How does an antibody grip a surface made largely of charged and polar side chains? Such groups are well solvated by water, so a binder must offer good partners to any it buries. The site here, on an Hpt domain-containing protein from an unclassified Arthrobacter, spreads acidic, basic and a few nonpolar residues over helices and a loop. Every structure and binding change below is a computed prediction, and none has been measured.

Target sequence: MVVHVGRTAAATFASNFLALLQDRLTQVQTALGTANLAAALGAVLSLKTSSAMVGAEQLTRYCTGLEKELREGRIPNADALPRIAADLRPALTDVLASMPPDADG

Starting antibody Fv: VH: EVQLVESGPGLVKPSETLSLTCTVSRFSDGLAFWTWIRQPPGKGLEWIGGILPNGITYYSSWAKSRVTISVDTSKNQFSLKLSSVTAADTAVYYCARIDSPLLPFDQDIDLWGQGTLVTVSS VL: DIQMTQSPSSLSASVGDRVTITCQSIKSIWSWSLGWYQQKPGKAPKLLIYEASKLQSGVPSRFSGSGSGTDFTLTISSLQPEDFATYYCAGNWGSSNDATFGQGTKVEIK

Predicted complex (target, then binder):
């Protein structure tokens, strides 16, 4: 579901989000894999914030769950992260493709 | 206050498709995950999969090849289809709700249907 | 083979006894996702404990949960006749697949 922003701004957030998504996913997985707690928390918060801006509620909730474990000093498994991200890409792409032109508004 | 009711045939022939519907009294919580769980006679609970109101599905590994879960928000229903059934699929089937999950399969299942026995027999 | 394993599989105890049931996972579980369920014969399961240690509304305070990571415990401080049931743990290790429930622990009253 698209966050309540203007349609041009929403398209920009979604495009920027998709462009950086793989790098952010890699940062999270690398930090978790090396058990670097501070890096993992930073990467998860970056992914959480960007996903919230585009209205990616499932990814935002998953990042909140990772954050909850990390703040208690535990390194969580994030095995569902690739699946959640993979489901998100076509959903955001479909939303972008289906948006009516906003130039007159 | 939210209620879940399973419905569907209690007897299914081997190799056919088991089809169940869960009718919910209120479907409007966009944060909930609607799920199916089964329990073979005398055995433990087994997660099948679930669906978000927007149609995104998650399935257990054993279920991916045979299970389809769908939702019809206009009818306040979500459904389960399990293809190519065998006697091993005989179980009590529960529909259930996970309220406000942070995971696709958050295990805090706060609301259960009463369950319906499905027997696979020729 | 990724599962949550409960111990013991069954037990028999007297009214008033302290009962302890454990749940162990090979992979670390998101501790806040761990729940405990009670199931009586012929009935759907009922959530007792959520987020590993939080008591669900309407559940007697003799039930408590503890643990984190790979090892979790359900305790019944003073067993009552109505506590005859099978108990299940369930949790998530951040996966969308497999083995979300323990195999169950049957509690019988002597």
């Amino acid at each position: 579901m698209v966050v309540h922003v203007g349609r041009t701004a929403a398209a920009t957030f979604a495009s920027n989000f998709l462009a950086l998504l793989q790098d952010r996913l890699t940062q999270v997985q690398t930090a978790l894999g090396t058990a670097n707690l501070a890096a993992a928390l930073g990467a998860v918060l970056s992914l959480k914030t960007s996903s919230a801006m585009v209205g990616a509620e499932q990814l935002t909730r998953y990042c909140t769950g990772l954050e909850k474990e990390l703040r208690e000093g535990r390194i969580p498994n994030a095995d569902a992260l690739p699946r959640i991200a993979a489901d998100l890409r076509p959903a955001l792409t479909d939303v972008l493709a289906s948006m009516p032109p906003d130039a007159d508004g | 206050e939210v209620q879940l009711v399973e419905s569907g045939p209690g007897l299914v022939k081997p190799s056919e498709t088991l089809s169940l519907t869960c009718t919910v009294s209120r479907f409007s919580d966009g944060l909930a995950f609607w799920t199916w769980i089964r329990q073979p006679p005398g055995k433990g609970l087994e997660w099948i999969g679930g669906i978000l109101p927007n149609g995104i599905t998650y399935y257990s590994s054993w279920a991916k090849s045979r299970v389809t879960i769908s939702v019809d928000t206009s009818k306040n229903q979500f459904s389960l289809k399990l293809s190519s059934v065998t006697a091993a699929d005989t179980a009590v089937y529960y529909c259930a709700r996970i309220d406000s999950p942070l995971l696709p399969f958050d295990q805090d299942i706060d609301l259960w249907g009463q369950g319906t026995l499905v027997t696979v027999s020729s | 083979d990724i599962q949550m394993t409960q111990s013991p599989s069954s037990l028999s105890a007297s009214v008033g006894d302290r009962v302890t049931i454990t749940c162990q996972s090979i992979k670390s579980i998101w501790s806040w996702s761990l729940g405990w369920y009670q199931q009586k014969p012929g009935k759907a399961p009922k959530l007792l404990i959520y987020e590993a240690s939080k008591l669900q509304s309407g559940v007697p305070s003799r039930f408590s949960g503890s643990g984190s990571g790979t090892d979790f415990t359900l305790t019944i401080s003073s067993l009552q006749p109505e506590d005859f049931a099978t108990y299940y743990c369930a949790g998530n290790w951040g996966s969308s697949n497999d083995a979300t429930f323990g195999q169950g622990t049957k509690v019988e009253i002597k």

Numbering is sequential along each chain. Binder residues are marked heavy or light, and all others belong to the target. Each mutant is made from, and compared with, the parent, meaning the best design so far.

In what direction, if any, would heavy p.Ser100Asp with light p.Ser31Thr and p.Asp98Glu move predicted binding?

Result: Upward, and this mutant becomes the parent. In CDR-L1, light Thr31 keeps serine's backbone hydrogen bond to Glu69 and also packs against Arg74, plausibly thanks to its extra methyl group. The other two positions make no lasting contact, though they may share the credit.

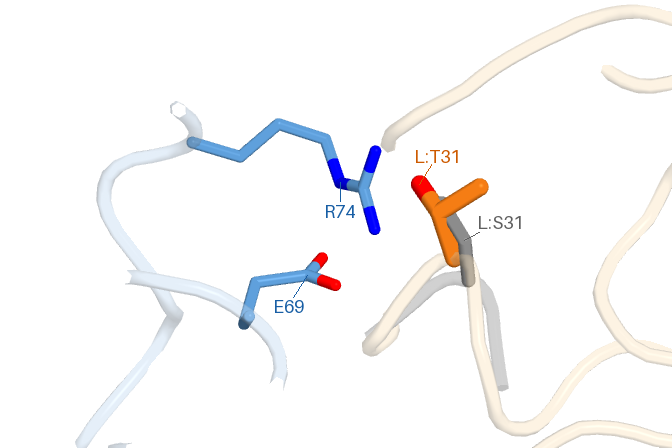
Light p.Ser31Thr beside Glu69 and Arg74, with the old side chain gray, the new one orange and target residues blue. Each close-up shows one of several predicted models, with close polar atoms joined by dashes; only those that persist from model to model count as bonds in the text.

What is the expected binding outcome of light p.Leu34Phe and p.Trp93Thr?

Result: An improvement, and both mutations are kept. In CDR-L3, light Trp93 lay against Asp79, whereas Thr93 bonds through its backbone to Asn77, a partner that light Ser28 loses. Taking a bulky ring away from a carboxylate may help. Light position 34 stays off the target.

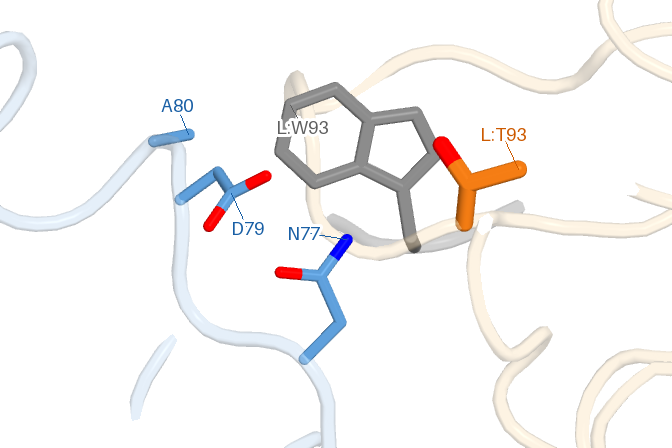
Light p.Trp93Thr with Asn77, Asp79 and Ala80.

How is modelled binding affected by light p.Trp30His and p.Ser95Gly?

Result: Very negatively, and no reliable binding pose emerges. In the parent, light Trp30 covers Tyr62, Gly65, Leu66 and Pro76 and hydrogen-bonds to the Asn77 backbone. Histidine is probably too small and polar for this patch. Glycine also removes the light Ser95 hydroxyl that bonds to Asn77, so the blame is uncertain.

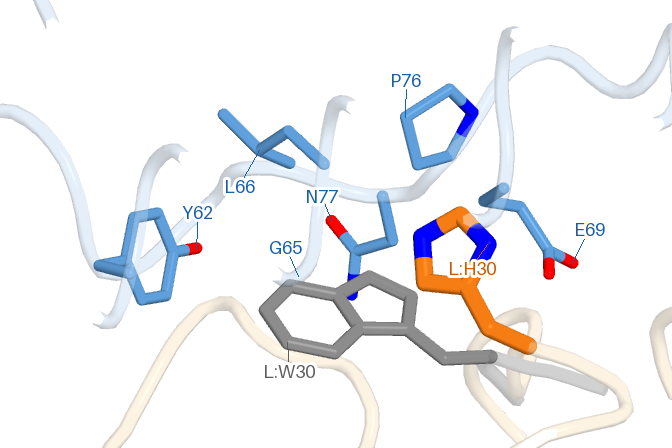
Light p.Trp30His overlaid on the parent's pose, near Tyr62, Gly65, Leu66 and Pro76.

Is predicted binding worse or better with heavy p.Leu31Asp and p.Ile98Ala plus light p.Asn92Gln and p.Thr93Phe?

Result: Better, and all four pass into the new parent. None of the new residues holds a steady contact, and the bonds from light 93 to Asn77 and light Lys27 to Asp79 disappear. CDR-H2 gains, however: heavy Leu52 packs against Arg61, heavy Asn54 hydrogen-bonds to Glu57, and heavy Ile56 meets Gln58. The benefit seems indirect, perhaps a reseating of the loops.

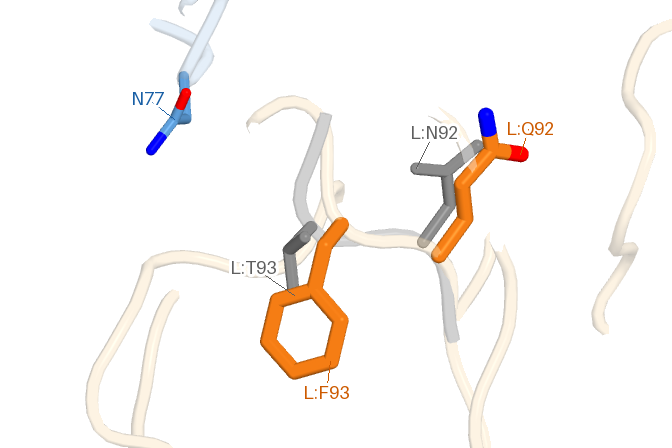
Light p.Thr93Phe and p.Asn92Gln, shown with Asn77.

Do light p.Ser28Phe, p.Gly94Asp and p.Ser95Asn make the modelled association less stable?

Result: Yes, much less stable. Light Gly94 used its backbone to bond with Tyr62 and Ala80, and light Ser95 did likewise with Asn77. Their replacements only graze the target, and heavy Leu52 and Ile56 lose their packing. Light Phe28 gains contact with Pro76 and Asn77, to no net benefit. A side chain at light 94 probably obstructs the loop's close approach.

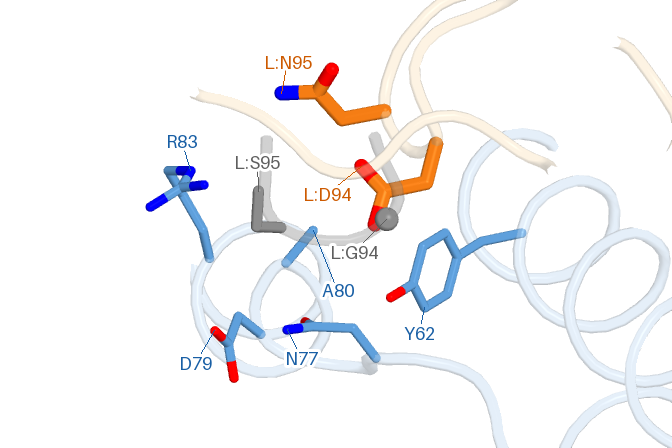
Light p.Gly94Asp and p.Ser95Asn near Tyr62, Asn77, Ala80 and Arg83.

If heavy p.Asp31Leu and light p.Thr31Ser went into the binder, would the predicted complex be more or less stable?

Result: Far less stable, with no dependable pose. In this parent, light Thr31 hydrogen-bonds to Glu69 and Arg74 and packs against the latter, an arrangement serine may hold less firmly. Heavy Asp31 has no lasting contact, and both mutations restore starting residues, so the contacts do not explain so large a fall.

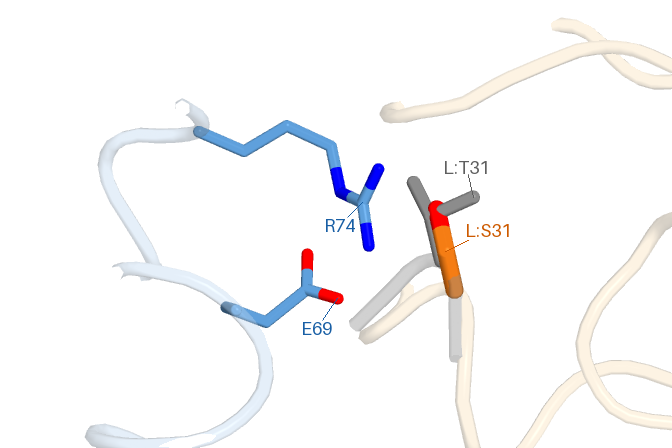
Light p.Thr31Ser beside Glu69 and Arg74.

Which way, if at all, would heavy p.Leu103Ile and light p.Trp30Tyr move computed binding?

Result: Sharply downward, leaving the pose unresolved. Heavy Leu103 only brushes Arg61 and Gly65, which makes light Trp30 the likelier cause. Tyrosine is aromatic, but it cannot reproduce the indole's broad face or place a donor in the same spot for the Asn77 backbone.

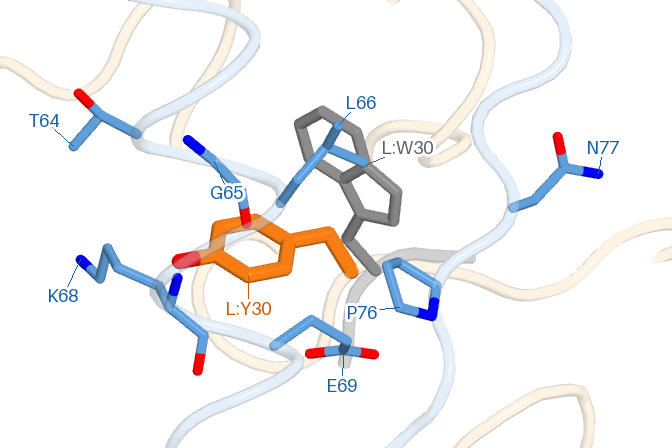
Light p.Trp30Tyr overlaid on the parent's pose, near Gly65, Leu66, Pro76 and Asn77.

What is the predicted binding outcome of light p.Thr31Asp, p.Gly94Ala and p.Asn97Gln?

Result: A large reduction, without a trustworthy pose. Each mutation disturbs a contact residue. Aspartate at light 31 would face the like charge of Glu69, alanine may crowd the backbone bonds at light 94, and glutamine lengthens the side chain that light Asn97 fits against Tyr62 and Ile84.

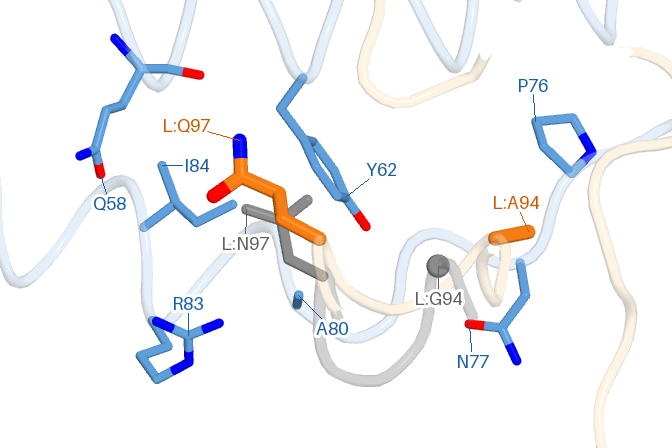
Light p.Gly94Ala and p.Asn97Gln overlaid on the parent's pose, near Tyr62, Ala80 and Ile84.

How is expected binding affected by heavy p.Asp100Ser and light p.Thr31Ser?

Result: Negatively, though the pose survives. In this parent, heavy Asp100 of CDR-H3 forms a salt bridge with Lys68, which neutral serine cannot replace. Light Ser31 retains the backbone bond to Glu69 and the packing on Arg74, but loses threonine's additional hydrogen bonds to both. Either loss could contribute.

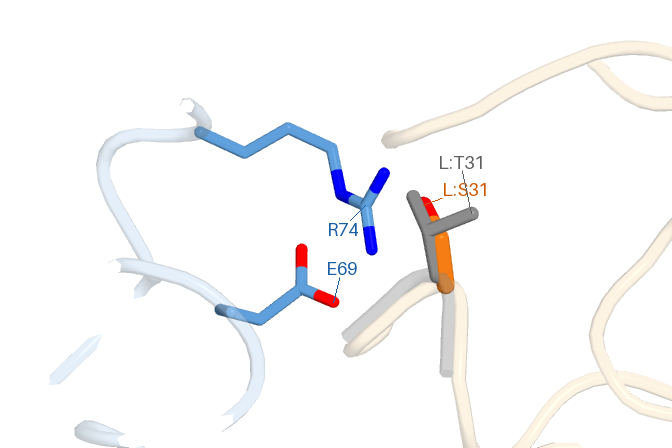
Light p.Thr31Ser with Glu69 and Arg74.

Is modelled binding worse or better with heavy p.Leu102Met plus light p.Ser28Lys, p.Gly94Lys and p.Ser95Pro?

Result: Much worse, and no clear pose is found. Heavy Leu102 and light Ser28 make only glancing contacts, so suspicion falls on CDR-L3. Lysine adds bulk where light Gly94 approaches Tyr62 and Ala80, while proline removes an amide hydrogen and constrains the backbone that reached Asn77.

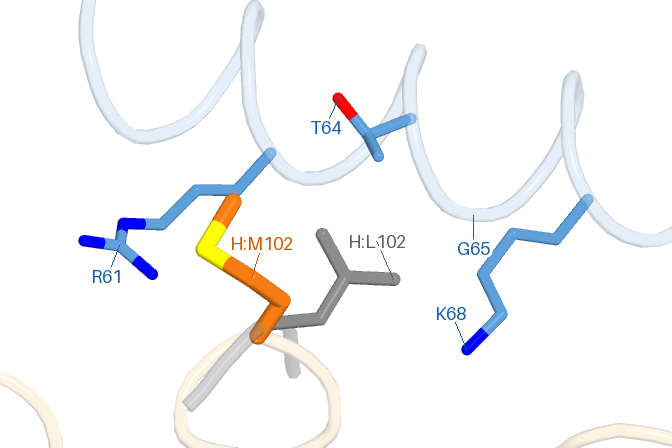
Heavy p.Leu102Met overlaid on the parent's pose, near Arg61 and Thr64.

Do heavy p.Tyr58Arg and light p.Thr31Ser make the predicted association less stable?

Result: Yes, far less, and the pose becomes uncertain. Heavy Tyr58 packs against the target's Gln58, and arginine would swap that ring for a positive charge not far from Arg61. Light Ser31 allowed a pose in the mutant with heavy Ser100, suggesting that the arginine adds harm here.

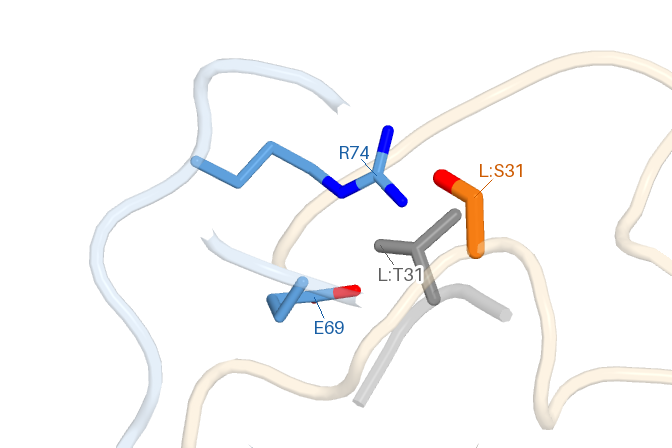
Light p.Thr31Ser overlaid on the parent's pose, beside Glu69 and Arg74.

With heavy p.Tyr58Gln, heavy p.Leu102Ile and light p.Thr31Asp, would the computed complex be more or less stable?

Result: Much less stable, with no convincing pose. Glutamine removes the ring resting on the target's Gln58, and light Asp31 again risks repelling Glu69, despite the nearby Arg74. Heavy Leu102 merely skims Arg61 and Thr64, although its part cannot be separated out.

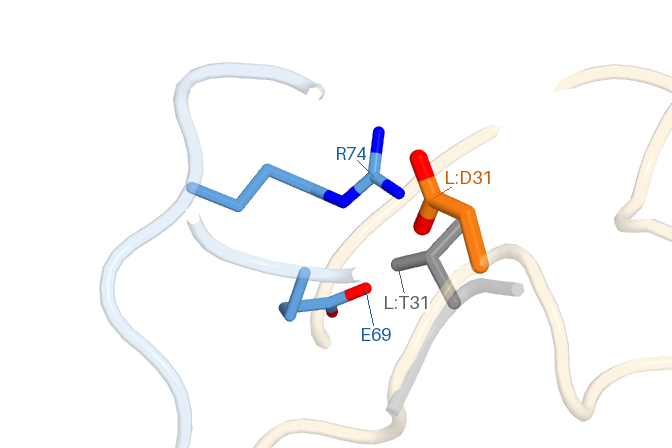
Light p.Thr31Asp overlaid on the parent's pose, beside Glu69 and Arg74.

In what direction, if any, would heavy p.Tyr58Glu with light p.Trp30Tyr, p.Thr31Arg and p.Ser96Ile move predicted binding?

Result: Steeply downward, and no pose is assured. Both the heavy 58 ring and the light 30 indole are gone. Arginine at light 31 might suit Glu69, but it is long and could repel Arg74. Isoleucine adds bulk where the light Ser96 backbone bonds to Arg83. Any of these could be responsible.

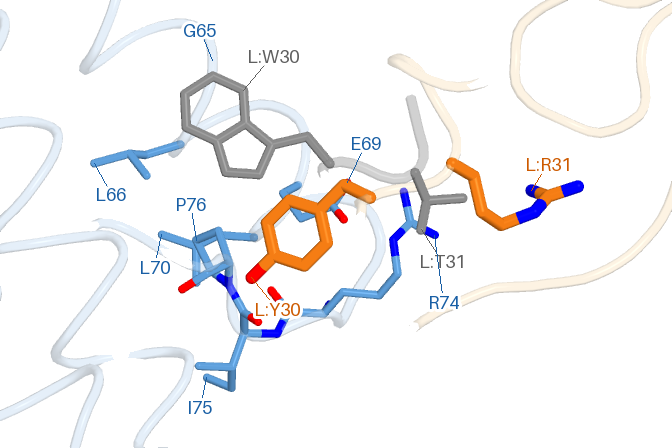
Light p.Trp30Tyr and p.Thr31Arg overlaid on the parent's pose, near Leu66, Glu69, Arg74 and Pro76.

What is the modelled binding outcome of heavy p.Asp100Asn, heavy p.Leu102Asn and light p.Ser96Gly?

Result: A severe reduction, with the pose in doubt. Asparagine resembles heavy Asp100 in shape but lacks the charge for Lys68. The pose survived serine there, so the other mutations may matter too: heavy 102 turns polar, and glycine could loosen the CDR-L3 backbone that meets Arg83.

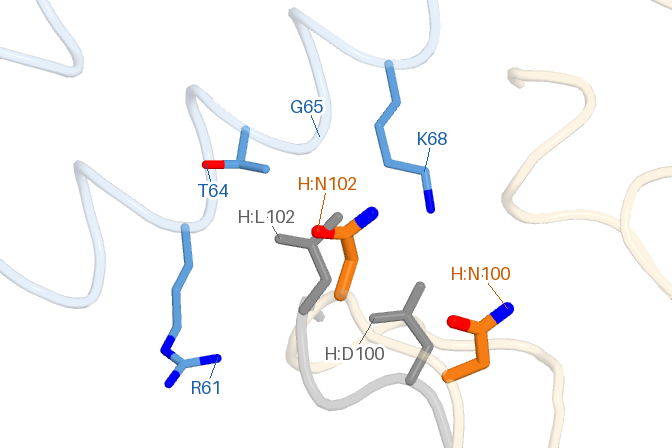
Heavy p.Leu102Asn and p.Asp100Asn overlaid on the parent's pose, near Arg61, Thr64 and Lys68.

How is predicted binding affected by heavy p.Leu52Asp, heavy p.Tyr58Trp and light p.Ser95Val?

Result: It isn't, really, and the parent stays. Heavy Asp52 trades packing on Arg61 for a salt bridge, while heavy Trp58 packs against both Gln58 and Arg61. Light Val95 loses the bond to Asn77, but light Ser28 picks up that partner and light Lys27 pairs with Asp79 again. Heavy Asn54 lets go of Glu57. Gains and losses appear to cancel.

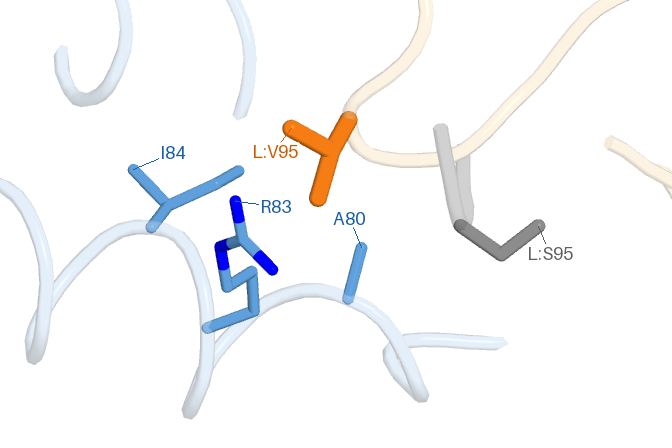
Light p.Ser95Val near Ala80, Arg83 and Ile84, with the parent overlaid on the mutant's pose.

Is expected binding worse or better with heavy p.Asp31Asn and p.Leu103Arg plus light p.Gly94Ala and p.Ser95Ile?

Result: Far worse, and no credible pose remains. Heavy Arg103 would bring positive charge toward Arg61, and heavy 31 had no steady contact to lose. Since the similarly branched valine was tolerated at light 95, crowding by light Ala94 is the stronger suspect in CDR-L3.

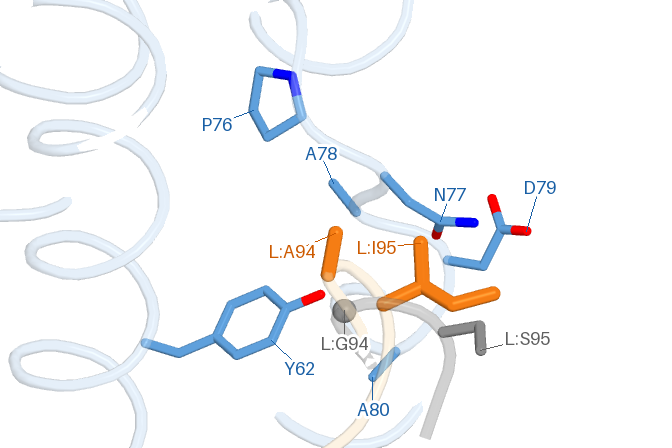
Light p.Gly94Ala and p.Ser95Ile overlaid on the parent's pose, near Tyr62, Asn77 and Ala80.

The best design overall is the fourth mutant, which has a confidently modelled interface and is predicted to bind far better than the start. It carries heavy p.Leu31Asp, p.Ile98Ala and p.Ser100Asp, with light p.Ser31Thr, p.Leu34Phe, p.Asn92Gln, p.Trp93Phe and p.Asp98Glu.

Final sequence: VH: EVQLVESGPGLVKPSETLSLTCTVSRFSDGDAFWTWIRQPPGKGLEWIGGILPNGITYYSSWAKSRVTISVDTSKNQFSLKLSSVTAADTAVYYCARADDPLLPFDQDIDLWGQGTLVTVSS VL: DIQMTQSPSSLSASVGDRVTITCQSIKSIWTWSFGWYQQKPGKAPKLLIYEASKLQSGVPSRFSGSGSGTDFTLTISSLQPEDFATYYCAGQFGSSNEATFGQGTKVEIK

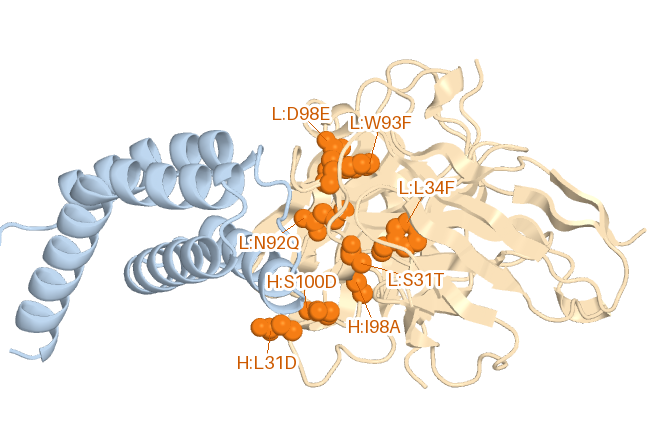
The whole final complex, with the target pale blue, the binder pale orange and side chains that differ from the start as orange spheres.

What, then, does this target want? No mutation was tested alone, so these preferences are inferred. In CDR-L1, the predictions favor tryptophan at light 30 over Tyr62, Gly65, Leu66 and Pro76, and a small, neutral threonine at light 31 between Glu69 and Arg74. Light Trp32, never varied, packs against Gly65, Lys68 and Glu69. In CDR-L3 they favor glycine at light 94, whose backbone bonds to Tyr62 and Ala80, followed by small polar residues reaching Asn77, Arg83 and Ile84, with some latitude at light 95.

On the heavy chain, they favor an acid at 100 for Lys68, an aromatic ring at 58 against Gln58, and either leucine or aspartate at 52 for Arg61. Heavy Asp31 is worth keeping despite its lack of direct contact. They argue against smaller rings at light 30, charge at light 31, any side chain at light 94, and non-aromatic residues at heavy 58.